# Substitutions in a nanobody against a DjlA N-terminal domain-containing protein

The target was a co-chaperone DjlA N-terminal domain-containing protein from a Deltaproteobacteria bacterium. Its binding site lay on helices that mix acidic and hydrophobic side chains, together with neighboring loop residues.

Target sequence: MQIDAAQFTKIMYAVYERFEPASTEVCYRENGKERGKLTAPEAELVVAIAQLAVAADRVEDADERALFEQLAAHIYVHANVATTPPTLGPVEDGERRIDHLKSHAMQLQGKPSAALAYAVAYILAISDMDLDPDEGLMLEILREALGLDEEKADDLLPIVSELITPPE

Starting nanobody, 119 residues: QVQLVESGGGLVQAGGTLKLSCAASGSDLSNLRLAWYRQAPGKQRELVASISGTGNIKYADSVKGRFTISKDNAENTLYLRMNSLKPEDTAVYYCKAMLLGGRLPGPYWGQGTQVTVSS

A model of the two together, with the target as the first chain:
Amino acid sequence: MQIDAAQFTKIMYAVYERFEPASTEVCYRENGKERGKLTAPEAELVVAIAQLAVAADRVEDADERALFEQLAAHIYVHANVATTPPTLGPVEDGERRIDHLKSHAMQLQGKPSAALAYAVAYILAISDMDLDPDEGLMLEILREALGLDEEKADDLLPIVSELITPPE
Amino acid sequence: QVQLVESGGGLVQAGGTLKLSCAASGSDLSNLRLAWYRQAPGKQRELVASISGTGNIKYADSVKGRFTISKDNAENTLYLRMNSLKPEDTAVYYCKAMLLGGRLPGPYWGQGTQVTVSS
């Protein structure tokens, strides 16, 4: 699976339109319209969450690593982060990994970037179109730690799925 | 594709019990995140109870201790047992499923079953 800049931009807009910014200003302009703004600290958290969410048995998959690197690069571009994003590497052991994922996720609560972190983790989980129970569990843990409403999160997933599906 | 059919609704007096069923087809329940929602006339649809893909169960505060959500994987059926029913529980009850993978994750909704609680 490959996700180009145009597809990622559509994912960003779908997320931000559905999970409107809080009362604080979080916007940028596109086609004369204001949109939510992804900050540099938020982008780093989104990428860190995505890295921790990838299942240990998928870290060594070349297609999964390539997809992660594409998503991380797009996230950093949208946030104007000048440093090179991390690559997908060896993951921590289970309990410590989950604790770190929850710690990062809690920092995004109440922000539209929480929904972006969820969407990115979902894309990585369905990259081979075969979601197993362990991936489903990780996504449920993540949704709860991000503080995302279950119904809004459910409504986002088919939109993301359609946006990453190649045209026929 | 996932299809959902609710049954077991009806008219019951306050304090009574009903058991709703939601028969699923097109996917095993183990591949679904499952929920019951309800919508009273003139109100927004609200979550009643859910079972996550990992089996975690949640209830709306208004139904905790009175309602029990469960599933039977062998019968491919989701249940809602409703005890100590109140007039404010009167609503159309909907079964909802999300497929946790594939190209069409959902949501999938049943047609609903009417529950009416008389005083």

All structures and binding effects described here were computed, and none was tested experimentally. Residues are numbered sequentially along each chain, rather than by an antibody scheme. Each trial altered the best design so far, called the parent sequence.

## Trial 1: M98L and P105L

For binding to the target, M98L with P105L was predicted to be detrimental. In the binder's CDR3 loop, Met98 had rested against target Asp154 and Pro105 against target Leu157. The variant could not be placed reliably, so keeping both positions nonpolar was apparently not enough. The starting design remained the parent.

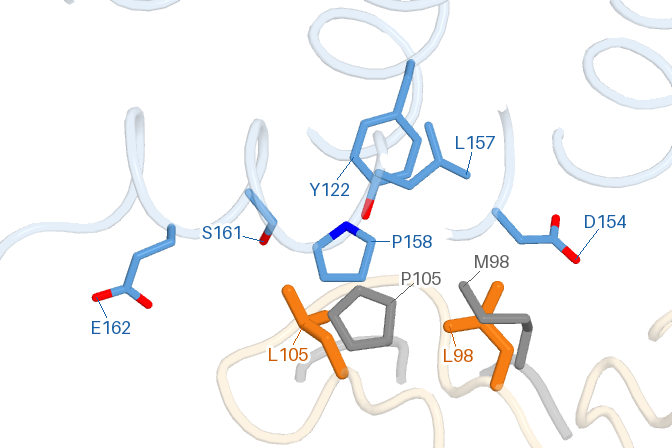
M98L and P105L near target Asp154 and Leu157, with old side chains in gray, new ones in orange and target residues in blue. Here and below, any dashes link polar atoms that lie close in one sampled model; a bond that most other predictions lack is treated as absent in the text.

## Trial 2: R103Q and P105S

The predicted affinity of the R103Q and P105S variant decreased. Binder Arg103 had lain against target Met129, and Pro105 against target Leu157. Shortening one side chain and loosening the backbone at the other might have unsettled CDR3, but the new contacts were uncertain. Neither substitution was kept.

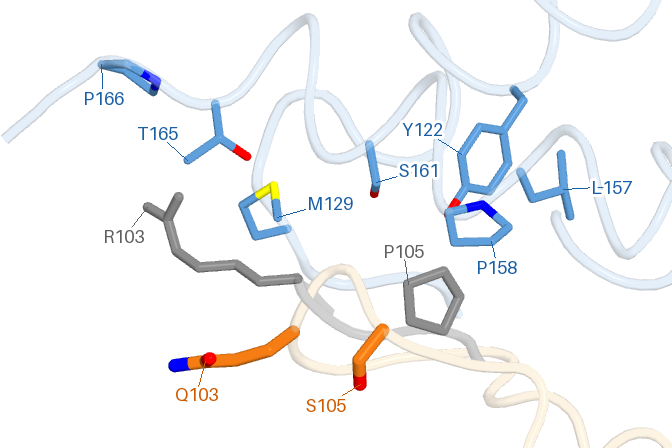
R103Q and P105S, overlaid on the parent's pose, near target Met129 and Leu157.

## Trial 3: S50K and G101S

When S50K and G101S were introduced into the parent sequence, modeled binding declined. Binder Ser50 had hydrogen-bonded to target Glu150, while Gly101 grazed target Leu131. Although lysine might seem suited to an acidic neighbor, the pair gave no dependable binding geometry and was dropped.

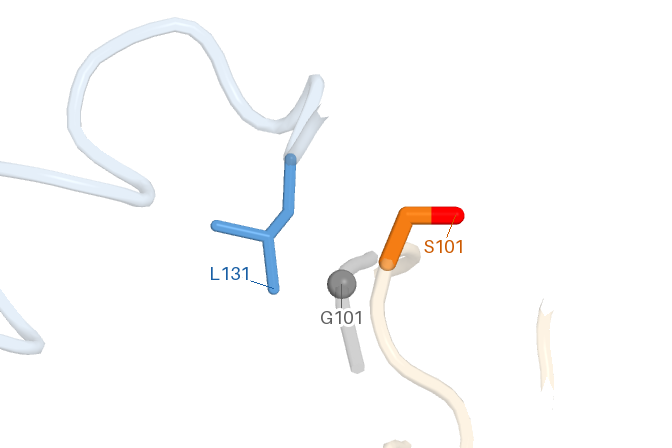
G101S beside target Leu131, overlaid on the parent's pose.

## Trial 4: L32I and P105H

Versus the parent sequence, the L32I and P105H variant was predicted to be the stronger binder. Binder position 32 made no persistent target contact before or after. His105 exchanged proline's packing against target Leu157 for light contact with Tyr122 and Ser161, and binder Leu100 gained packing against target Leu139. CDR3 may have settled differently, though neither substitution could be credited alone. This variant became the parent.

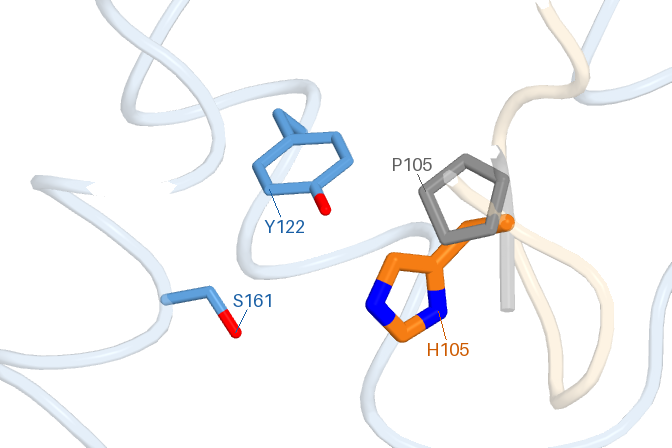
P105H near target Tyr122 and Ser161, with the old binder overlaid on the new pose.

## Trial 5: G53S and G102A

Once G53S and G102A were in place, the binder was predicted to bind far more loosely. The backbone of binder Gly53 had hydrogen-bonded to target Glu140, and Gly102 had skimmed target Ala125, Ile126 and the loop from Met129 to Leu131. An added methyl group might have crowded that loop, but no reliable pose supported the idea. The parent was retained.

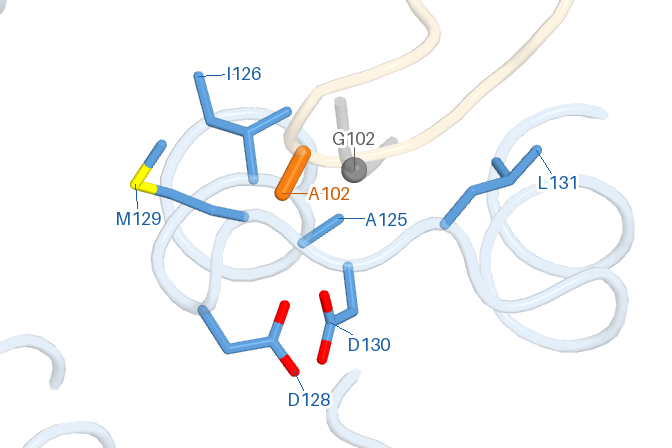
G102A, overlaid on the parent's pose, near target Ile126, Met129 and Leu131.

## Trial 6: G53Y and T54Y

G53Y with T54Y was strongly detrimental to predicted binding. Next to the Gly53 backbone bond, binder Thr54 had packed against target Ile141 and Glu144 and hydrogen-bonded to the latter. Adjacent aromatic rings may have been too bulky for this part of CDR2. The variant had no clear placement and was discarded.

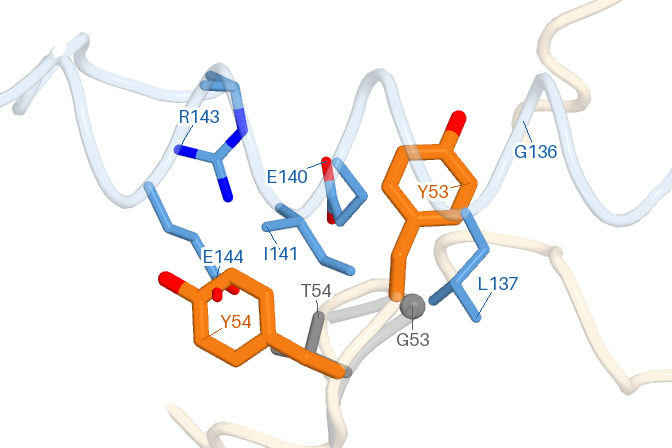
G53Y and T54Y, overlaid on the parent's pose, near target Glu140, Ile141 and Glu144.

## Trial 7: S50T and G53R

The computed affinity of the S50T and G53R variant fell sharply. Binder Ser50 and Gly53 had hydrogen-bonded to target Glu150 and Glu140, respectively. Threonine kept a hydroxyl and arginine offered a complementary charge, yet no trustworthy complex emerged to explain the loss. The parent stood.

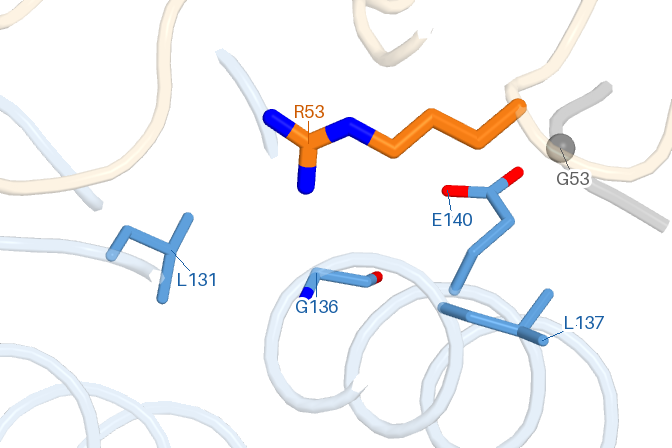
G53R near target Gly136, Leu137 and Glu140.

## Trial 8: S50D and S52G

When S50D and S52G entered the parent sequence, predicted binding declined steeply. Binder Ser50 had bonded to target Glu150, while Ser52 lay against target Glu140 and hydrogen-bonded to Glu144. The new pose was uncertain, but aspartate plausibly repelled the acidic surface, and glycine had no hydroxyl to offer. Both were dropped.

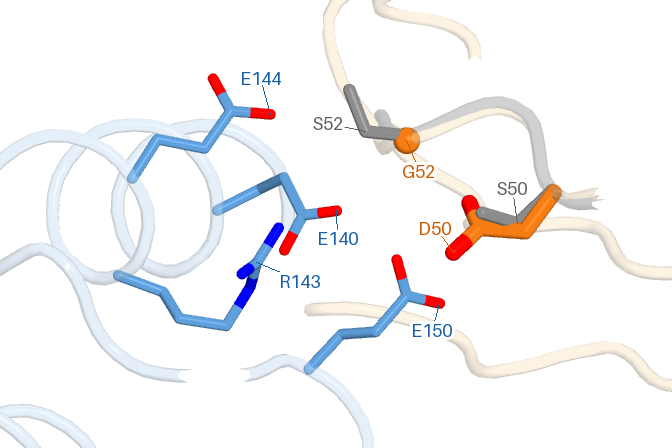
S50D and S52G, overlaid on the parent's pose, near target Glu140, Glu144 and Glu150.

## Trial 9: R103N

Versus the parent sequence, the R103N variant was predicted to be about as good a binder. Binder Arg103 had packed against target Met129 and hydrogen-bonded to its backbone, whereas Asn103 only brushed Met129 and Leu131. The arginine's contacts therefore seemed to contribute little net benefit. The parent kept Arg103.

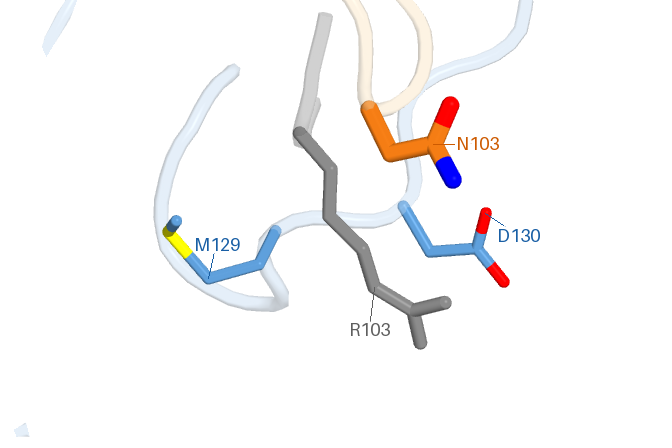
R103N beside target Met129 and Asp130.

## Trial 10: T54S and L104W

With T54S and L104W in place, the binder was expected to bind more loosely. Binder Ser54 preserved the hydrogen bond to target Glu144 but lost threonine's packing against Ile141 and Glu144, although binder Asn56 gained contact with Glu144. Neither leucine nor tryptophan at binder position 104 engaged the target consistently. The missing methyl group was a plausible cause, but an indirect effect of tryptophan remained possible. Neither was carried forward.

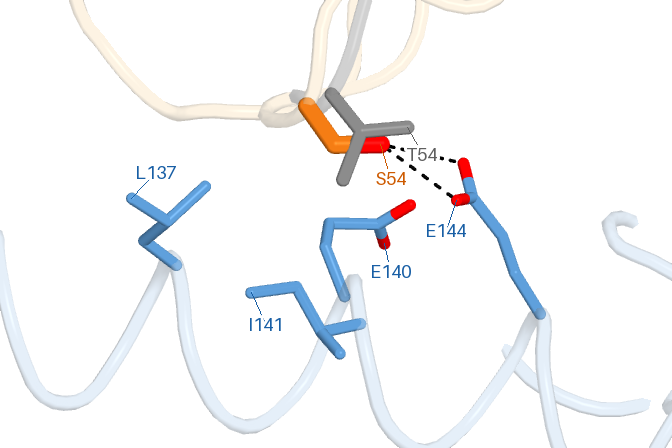
T54S near target Ile141 and Glu144.

## Trial 11: G53R and K58H

For modeled binding, G53R with K58H was highly detrimental. Binder Gly53 had bonded to target Glu140, while Lys58 only just reached target Asp149 and Glu150. No convincing pose remained, and the parent was kept. As in trial 7, arginine at position 53 accompanied a large loss, which made it suspect without isolating its effect.

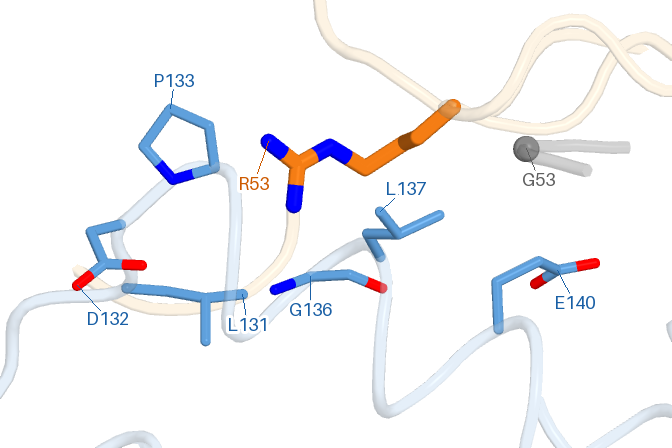
G53R near target Pro133, Leu137 and Glu140.

## Trial 12: R33M and L100I

The predicted affinity of the R33M and L100I variant decreased greatly. Binder Arg33 had formed salt bridges with target Glu140, Glu150 and Asp154, despite the nearby positive charge of target Arg143. Binder Leu100 had leaned on target Leu139. Removing the charge from this acidic cluster seemed the likelier cause, though the variant's contacts could not be established. It was set aside.

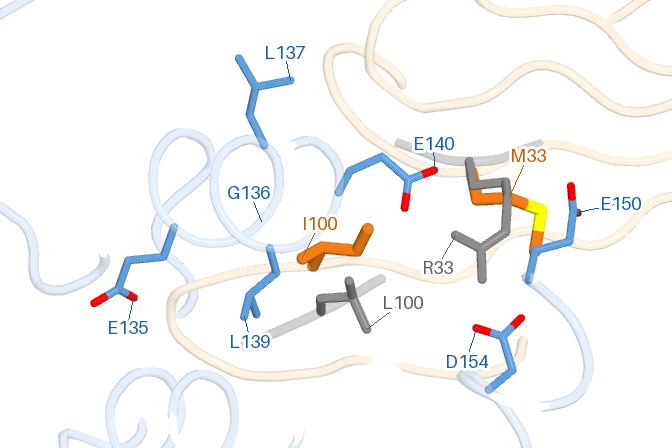
R33M and L100I, overlaid on the parent's pose, near target Leu139, Glu140, Glu150 and Asp154.

## Trial 13: S50Y and G53K

When S50Y and G53K were introduced, computed binding deteriorated sharply. Large side chains replaced the small binder residues that had bonded to target Glu150 and Glu140, and the binding geometry became uncertain. Every replacement of Ser50 had accompanied a loss, suggesting a close fit for serine, but each came with another substitution. The parent was unchanged.

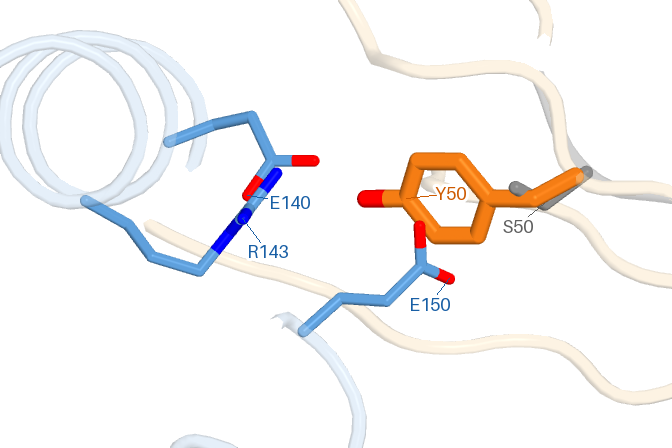
S50Y, overlaid on the parent's pose, near target Glu140, Arg143 and Glu150.

## Trial 14: G53I

Versus the parent sequence, the G53I variant was the stronger predicted binder. Binder Ile53 kept the backbone hydrogen bond to target Glu140 and added packing against that residue. Binder Asn31 gained a hydrogen bond to the backbone of target Pro133 and contact with Gly136, while binder Gly102 formed a backbone bond with target Leu131. Binder Arg33 lost its bridge to target Glu150, and Leu100 its contact with target Leu139.

Position 53 thus had room for a side chain, and a branched, nonpolar one apparently suited the helix surface. G53I joined the parent sequence.

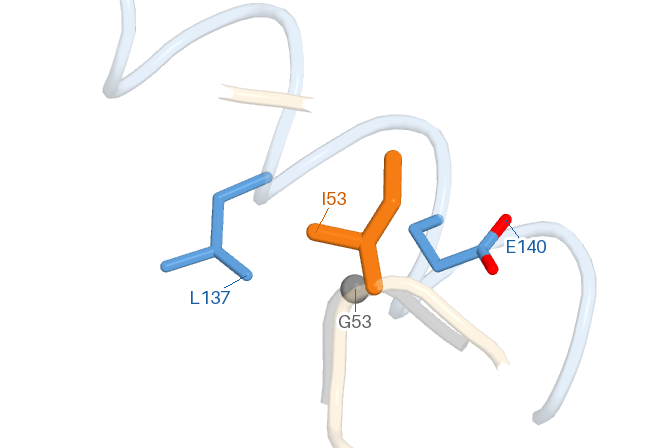
G53I beside target Leu137 and Glu140.

## Trial 15: M98I

Once M98I was made, the binder was predicted to hold the target far more loosely. Binder Met98 had packed against target Asp154 and Leu157, whereas the isoleucine variant could not be positioned with confidence. The shorter, branched side chain seemed poorly tolerated in this particular parent, for reasons the contacts did not reveal. The parent stayed as it was.

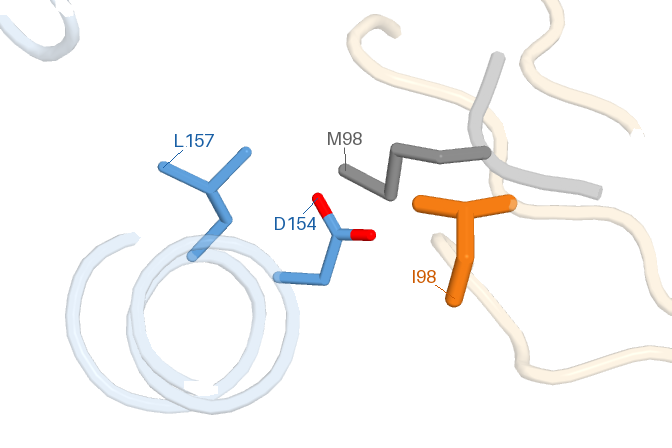
M98I beside target Asp154 and Leu157.

## Trial 16: N31F and M98I

For binding to the target, N31F with M98I was predicted to be highly beneficial. Binder Phe31 gave up asparagine's contacts with target Pro133 and Gly136 and made no lasting ones of its own. Ile98 packed against target Asp154 but no longer against Leu157. Elsewhere, binder Ile32 met target Gly136, and Arg33 regained its bridge to target Glu150 and packed against Asp154. Hydrogen bonds from binder Ser52, Ile53 and Gly102 to target Glu144, Glu140 and Leu131, respectively, were lost.

Only N31F separated this variant from the previous one, so it accounted for the reversal when Ile98 was present, perhaps by repositioning CDR1. Its effect alongside Met98 was untested. Both substitutions entered the parent.

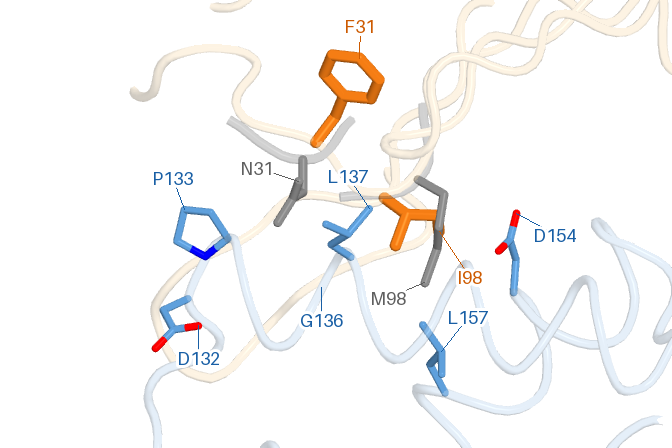
N31F and M98I with target Pro133, Gly136, Asp154 and Leu157.

## Trial 17: T54P and L100P

The modeled affinity of the T54P and L100P variant dropped steeply. Binder Thr54 had contacted target Glu140 and Ile141 and hydrogen-bonded to Glu144, while Leu100 had sat against target Leu131 and Pro133. Proline removes a backbone hydrogen-bond donor and restricts loop shape, so either substitution might have distorted its loop. No reliable pose emerged, and both were dropped.

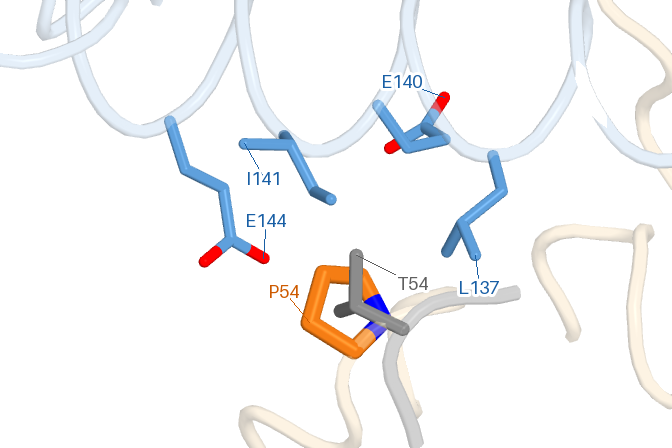
T54P near target Glu140, Ile141 and Glu144.

## Trial 18: R33K and I98V

When R33K and I98V were introduced into the parent sequence, predicted binding declined greatly. Binder Arg33 had bridged target Glu140, Glu150 and Asp154, with Ile98 also against Asp154. Lysine kept the charge but lacked arginine's broad hydrogen-bonding group, and valine offered less packing surface. Either could have mattered, and the new contacts were unresolved. The parent was retained.

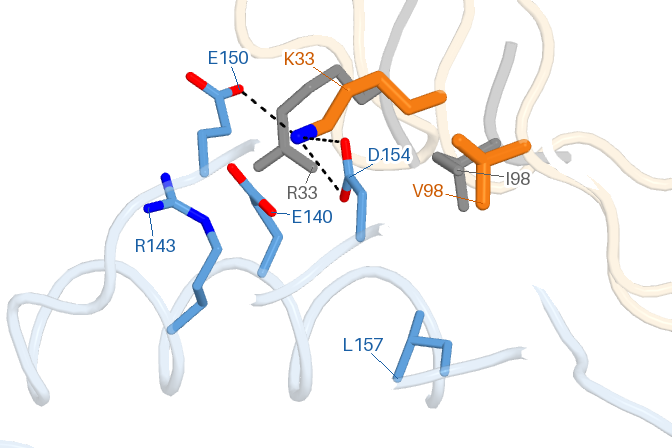
R33K and I98V near target Glu140, Glu150 and Asp154.

## The final design and what the target favored

The best design came from trial 16 and carried N31F, L32I, G53I, M98I and P105H. It was predicted to bind far better than the starting nanobody, with a confidently modeled interface.

Final sequence: QVQLVESGGGLVQAGGTLKLSCAASGSDLSFIRLAWYRQAPGKQRELVASISITGNIKYADSVKGRFTISKDNAENTLYLRMNSLKPEDTAVYYCKAILLGGRLHGPYWGQGTQVTVSS

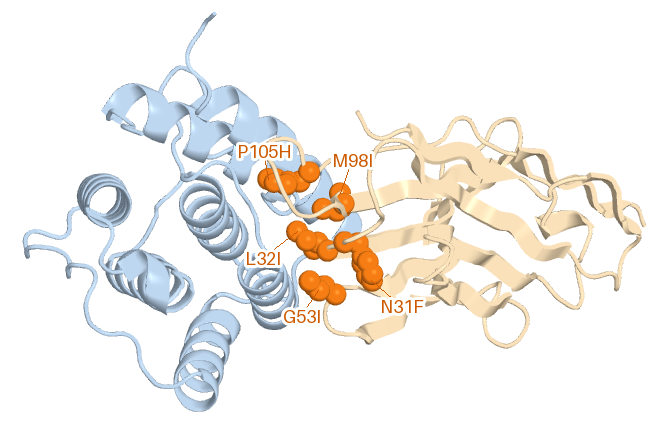
The final complex, with the target in pale blue, the binder in pale orange and side chains that differ from the start as orange spheres.

The predictions favored a binder that met the acidic helices with well-placed positive charges and small hydroxyl side chains. Binder Arg33 bridged target Glu140, Glu150 and Asp154, and Lys96, which was never varied, also paired with Asp154. Binder Ser50 and Thr54 hydrogen-bonded to target Glu150 and Glu144, respectively, while Ser52 lay against target Glu140.

Around this polar center, the models favored close packing: binder Ile53 against target Gly136, Leu137 and Glu140, and Leu100 against target Leu131 and Pro133. Binder His105 hydrogen-bonded to target Tyr122 and touched Ile126 and Leu131, while Gly101 and Gly102 bonded to the target loop through their backbones. Binder Ile98 was favored only together with Phe31, and position 103 tolerated asparagine.

The predictions argued against replacing binder Arg33, Ser50 or Thr54, putting serine, tyrosine or a basic residue at position 53, or introducing proline at positions 54 and 100. These cautions all came from paired substitutions, so the share of each individual change remained uncertain.